User: What surface does the binder cover on the nucleoid-associated protein JCM19294_54 from Nonlabens?

Target: MFGDMMGMMGKIKEAQEKVEATKQRMDTVLIDEKSSDNLLNVTVTASRKIKNISINPELLEDQEQLEDYLILTLNKALSKADGIYDQEVAAAAKDGMPNIPGMDMFK

Starting binder: GEEEREEKIKELIELTIANLEAAAIALFALFESKDKDEYDYYSSEFSSAYANAEEAIEELKELGVITEEVEEWEDFAESMKNLFLIKKDND

Co-folded model of the target and the binder:
Amino acid sequence: MFGDMMGMMGKIKEAQEKVEATKQRMDTVLIDEKSSDNLLNVTVTASRKIKNISINPELLEDQEQLEDYLILTLNKALSKADGIYDQEVAAAAKDGMPNIPGMDMFK
Amino acid sequence: GEEEREEKIKELIELTIANLEAAAIALFALFESKDKDEYDYYSSEFSSAYANAEEAIEELKELGVITEEVEEWEDFAESMKNLFLIKKDND
């Protein structure tokens, strides 16, 4: 097992492929976030793509308030998206990495 | 001379393979680390072996050794770096 570079290359390639598939799946995972008063609703993917912004007309009366709501709500949604993305990608990498070849050489 | 160049190339190939193997072993161990001490040890081992492999590959390319094998070694190194960064970012 030690010195089997071709085997290690194959296993690492498979792990990277699992990670890549998971990153692509994140495009389909949706996160909804709302302002506390429900006047603003945003939807993003776990891959940080904004899918929808729904603005209650009451917010259109105060431009500075709308801008503040957008910043807060979008940042909250994107932060949650980052958490989901990182967790799923890390899990895929761990699941794809095999047990240490030749475990005995570590004992 | 040509004989010296050929011997240098042979040495660089051996160095590349040895360090890619060491980096891979460290990476597998890093993903199975149980505490911060093991993590720090294998993270350091990976970083050192990876850097040595990349330097050897760079020297091979400067000597005009641009083969499918060297490209495969670069792809392997890149895959390991990506997995290393994923593990590092989530610890």

Reply: It covers a largely nonpolar patch: the target's helical stretch from M5 to V19, another from D86 to K94, and the loop around M97 to I100. The binder meets it mainly with helices 1 and 3. All structures and outcomes here are computed, not measured.

User: The first trial mutates the binder with L20F and F76Y. L20, in helix 1, touches target M5, while F76, in helix 3, lies against M5, M8, M9 and I12. What happens?

Reply: The pair is disfavored by the calculation. Both new rings keep the old partners, though binder E32 loses target N99. Extra bulk or a hydroxyl among nonpolar residues may be the cost.

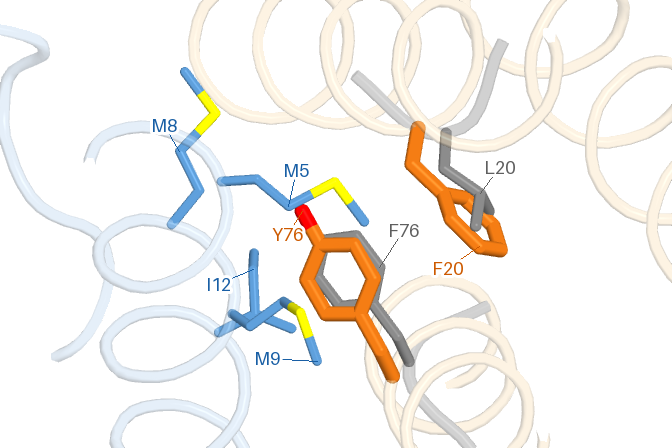
Binder mutations F76Y and L20F beside target M5, M8, M9 and I12, with old side chains gray, new ones orange and target residues blue. These views use one predicted model apiece and draw its polar contacts as dashes; only those that persist from model to model count as bonds in the text.

User: What about F28L and E32G in helix 1? F28 contacts target M8, I12, M97, P98 and I100. E32 touches N99 and hydrogen-bonds to the I100 backbone.

Reply: The modelled interaction gets weaker. L28 gains target M103 but loses I12 and P98, and G32 makes no lasting contact. Leucine probably spans the gap between helix and loop less well.

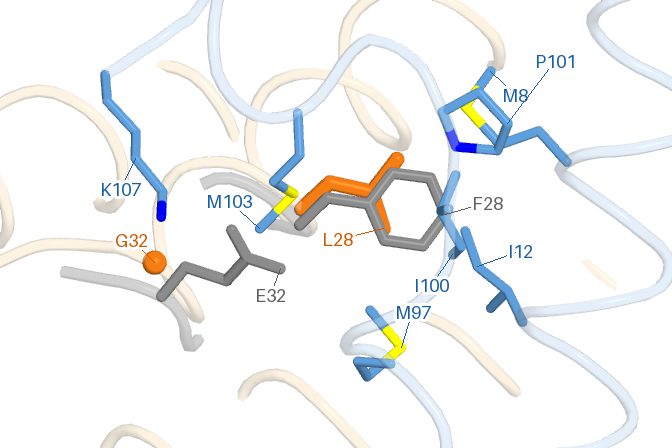
F28L and E32G near target M8, I12, M97 and I100.

User: And E32Y with F76Y, changing that loop contact and the ring by target M8 and I12?

Reply: The prediction hardly moves. Y32 lies along target K94, M97, P98 and N99 and hydrogen-bonds to the M97 backbone, while Y76 keeps its neighbors. Both may be neutral, or their effects may cancel.

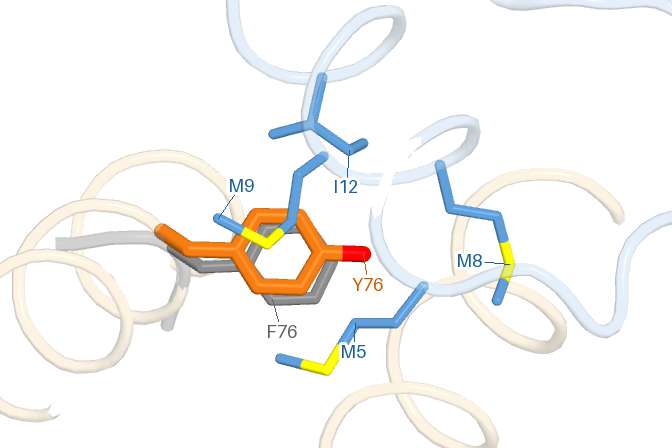
F76Y with target M5, M8, M9 and I12.

User: Next come F31Y and D89R. F31, in helix 1, rests on target A93, K94 and M97. D89, in helix 3, has no stable partner.

Reply: This variant is predicted to bind more tightly and becomes the running best. Y31 keeps the same contacts, and R89 forms a salt bridge with target D86. Replacing a negative charge with a positive one near that aspartate plausibly helps, though neither mutation is tested alone.

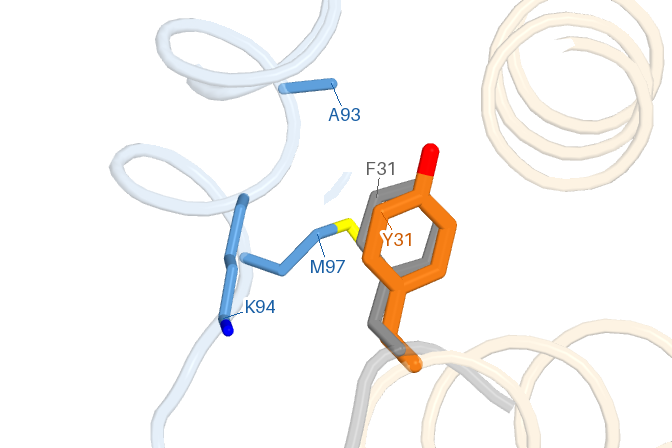
F31Y against target A93, K94 and M97.

User: On that design, what do I17A and E32K do? I17, in helix 1, touches target M5, and E32 still bonds to the I100 backbone.

Reply: The calculation finds little difference, so neither is kept. A17 only grazes M5, and K32 hydrogen-bonds to target N99 instead. One polar contact may simply substitute for another.

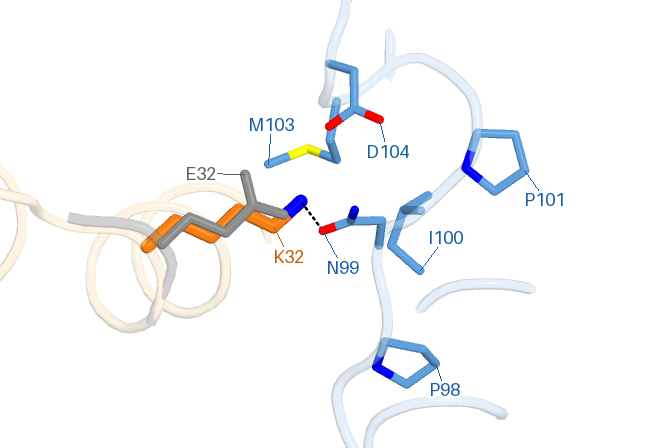
E32K by target P98, N99 and I100.

User: How about E32N, at the same backbone bond, with Y41F, a helix 2 position lacking steady target contact?

Reply: Predicted binding is essentially unchanged. N32 touches target N99 and bonds to the P98 backbone, while F41 stays uninvolved. The loop seems to accept various polar partners.

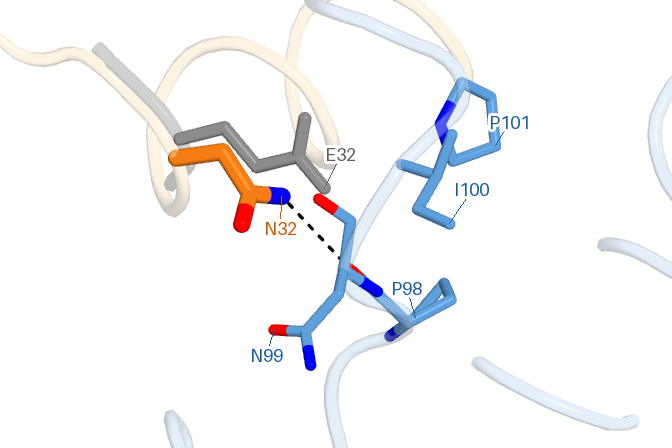
E32N by target P98, N99, I100 and P101.

User: Then E32L and F76W, replacing the I100 hydrogen bond and the ring against target M5, M8, M9 and I12?

Reply: They underperform badly in silico. L32 touches I100 without the bond. W76 keeps the same partners, but binder W73 loses M5. The larger ring may crowd this helix face, although the leucine could also contribute.

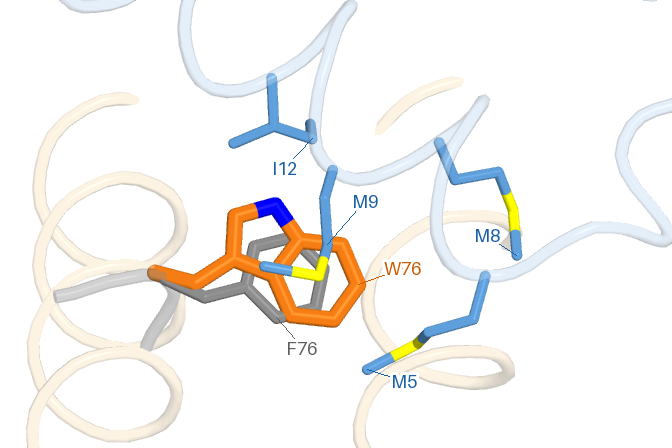
F76W among target M5, M8, M9 and I12.

User: The next trial combines L20A, L83Y and N90A. L20 touches target M5. In helix 3, L83 sits against target I12, A15 and A93, and N90 against target A90.

Reply: The calculation strongly disfavors it, and no reliable pose emerges. Tyrosine may be too large between the target helices, or alanine too small by M5, but there are no contacts to check.

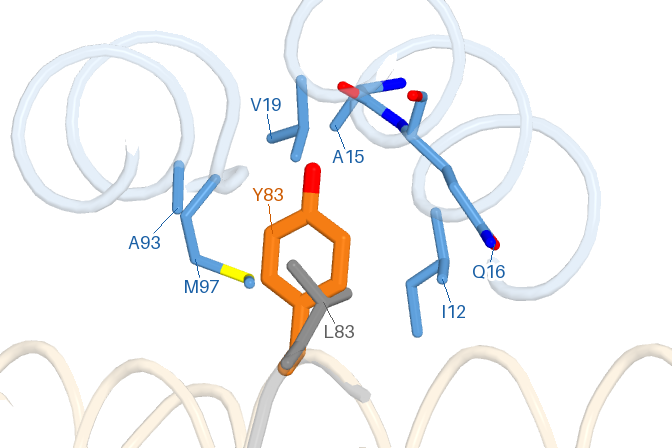
L83Y with target I12, A15, A93 and M97.

User: What of E21M and E54D? E21, in helix 1, contacts target M5 and M8, while E54, in helix 2, holds no target contact.

Reply: Weaker binding is predicted. M21 keeps both partners and adds target M1, and D54 stays off the interface. The contacts don't explain the decline.

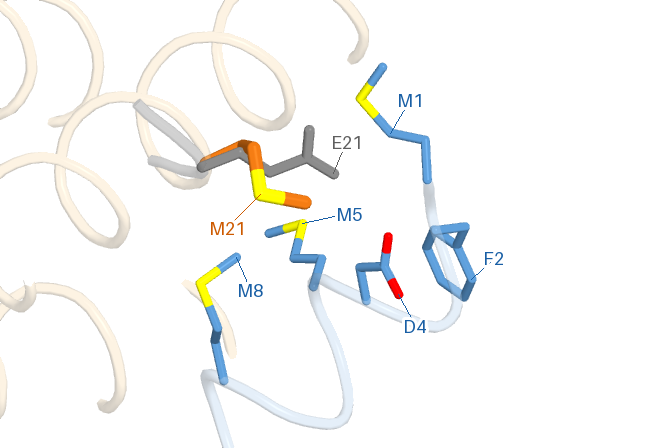
E21M near target M1, M5 and M8.

User: Now I17V, E32F and N90A, where the old residues meet target M5, the I100 backbone and A90, respectively?

Reply: The modelled interaction gets stronger, and all three mutations join the running best. V17 retains M5, and F32 spreads over target K94, M97, P98 and N99. Binder A90 only brushes the target, and R89 no longer packs against D86. The ring's nonpolar coverage may help, but tyrosine reached the same residues without a net gain alongside F76Y, so the credit remains shared.

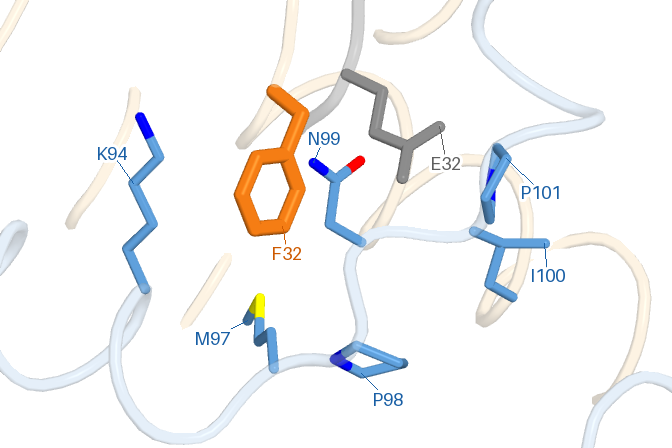
E32F along target K94, M97, P98 and N99.

User: From there, what about F28I, S79M and I86E? F28 links target M8 and I12 with the loop. In helix 3, S79 hydrogen-bonds to target Q16, and I86 contacts V19, V89 and A90.

Reply: Binding is predicted to be far weaker, with no trustworthy placement of the binder. Removing a ring, losing a hydrogen bond and putting a charge on a nonpolar patch could each be responsible.

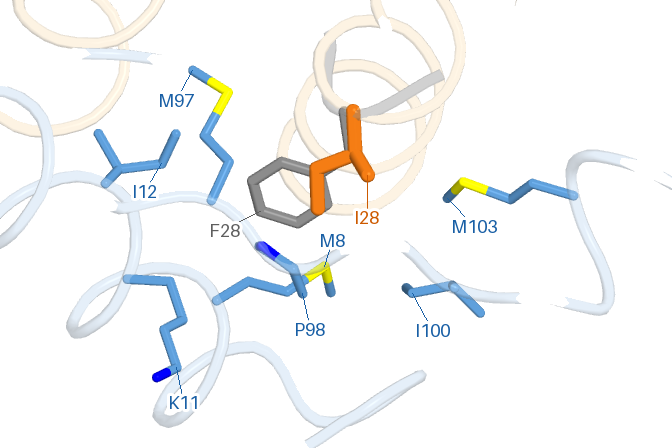
F28I, with the variant laid onto the earlier design's pose, near target M8, I12, M97 and I100.

User: And L20V, F28W and K34F? L20 touches target M5, F28 bridges helix and loop, and K34, in a binder loop, skims target D104.

Reply: This set underperforms by a wide margin in silico. V20 keeps M5, and F34 finds no steady partner. W28 gains target K11 and a bond to the P98 backbone but loses I100, while binder L83 loses M97. Tryptophan may be too bulky to seat the same way.

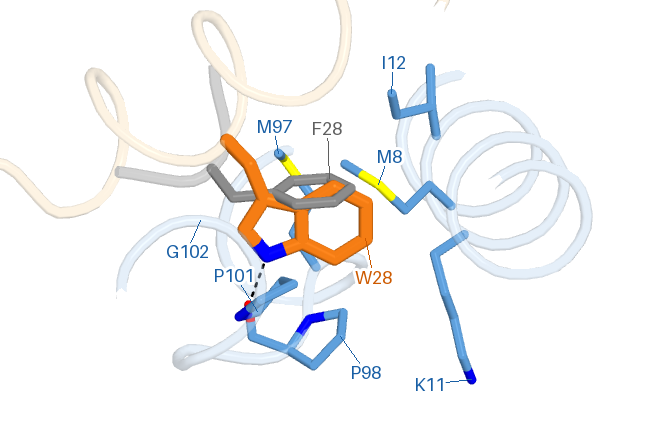
W28 from F28W among target M8, K11, I12, M97 and P98.

User: What about E21F, F28Y and Y42W? E21 meets target M5 and M8, F28 holds its bridging position, and Y42, in helix 2, lightly touches M103 and F106.

Reply: The modelled interaction weakens sharply. F21 keeps its partners and W42 reaches target F106 and K107, but Y28 loses P98, and binder V17 and W73 lose M5. The added bulk may shift the fit.

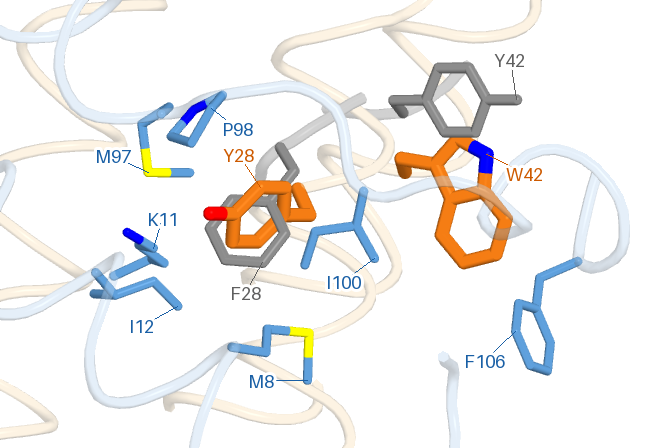
F28Y and Y42W with target M8, I12, M97, I100 and F106.

User: Suppose helix 3 takes F76W, M80A and A90Y. F76 covers target M5, M8, M9 and I12, M80 touches I12, and binder A90 grazes target D86 and A90.

Reply: That is heavily disfavored by the calculation. Y90 hydrogen-bonds to D86 and A80 still meets I12, but W76 and binder W73 both lose M5. Shrinking a neighbor apparently does not rescue the tryptophan variant.

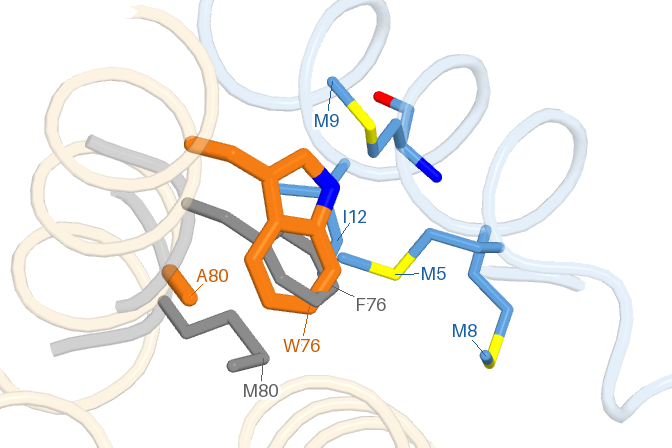
F76W and M80A facing target M5, M8, M9 and I12.

User: How do I25K and F28H fare? I25, in helix 1, rests on target M103, and F28 on M8, I12, M97, P98 and I100.

Reply: The variant is predicted to bind much more weakly. K25 keeps M103. H28 touches M97 and M103 and bonds to the P98 backbone, but gives up M8, I12 and I100. A smaller, polar ring probably suits that greasy site poorly.

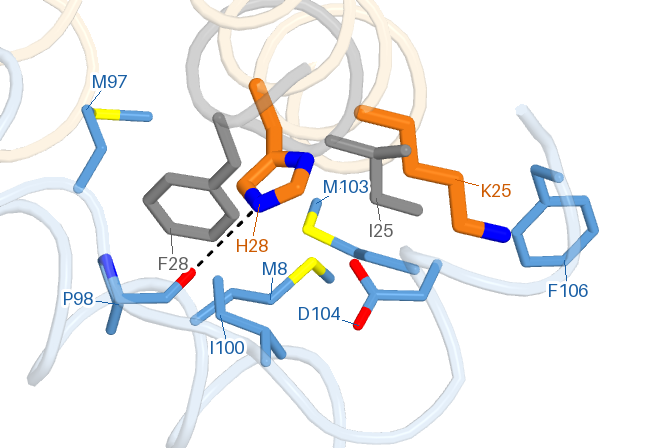
F28H and I25K near target M8, M97, P98 and M103.

User: What about I25W, F76Y and L83R? I25 touches target M103, F76 the M5 to I12 patch, and L83 now I12, A15 and M97.

Reply: The design underperforms severely in silico and has no dependable pose. F76Y appeared in a neutral trial, so suspicion falls more on the bulky W25 or on arginine's charge in a nonpolar site.

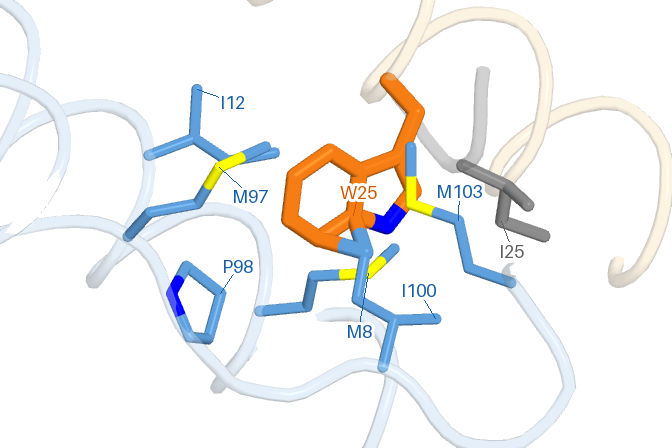
I25W with target M8, M97, I100 and M103.

User: Which design is best overall?

Reply: The one carrying F31Y and D89R plus I17V, E32F and N90A. It far outperforms the start in silico, with a confidently predicted interface.

Final binder: GEEEREEKIKELIELTVANLEAAAIALFALYFSKDKDEYDYYSSEFSSAYANAEEAIEELKELGVITEEVEEWEDFAESMKNLFLIKKRAD

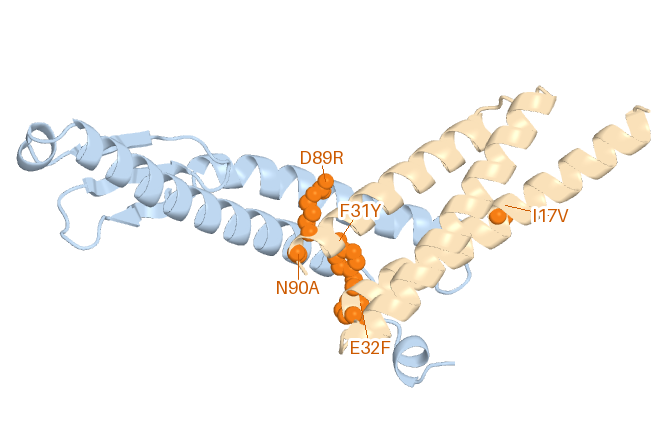
The final complex, with the target pale blue, the binder pale orange and side chains differing from the start as orange spheres.

User: So what does this target want from a binder?

Reply: The predictions favor a nonpolar core of well-fitted side chains. Binder F28 joins target M8 and I12 to the M97 loop, and F76 covers M5, M8, M9 and I12. Aliphatic L20, M80, L83 and I86 extend that surface, while S79 hydrogen-bonds to target Q16. At the edge, the best design places aromatic Y31 and F32 by target K94 and M97, though position 32 also tolerates polar residues. Arginine at 89 came with a gain, but its contact with target D86 does not persist.

The calculations argue against replacing F28, putting tryptophan at 76, enlarging 83, or adding charge at 83 or 86. These lessons are inferences from combined mutations, and extra contacts or hydrogen bonds alone do not guarantee tighter predicted binding.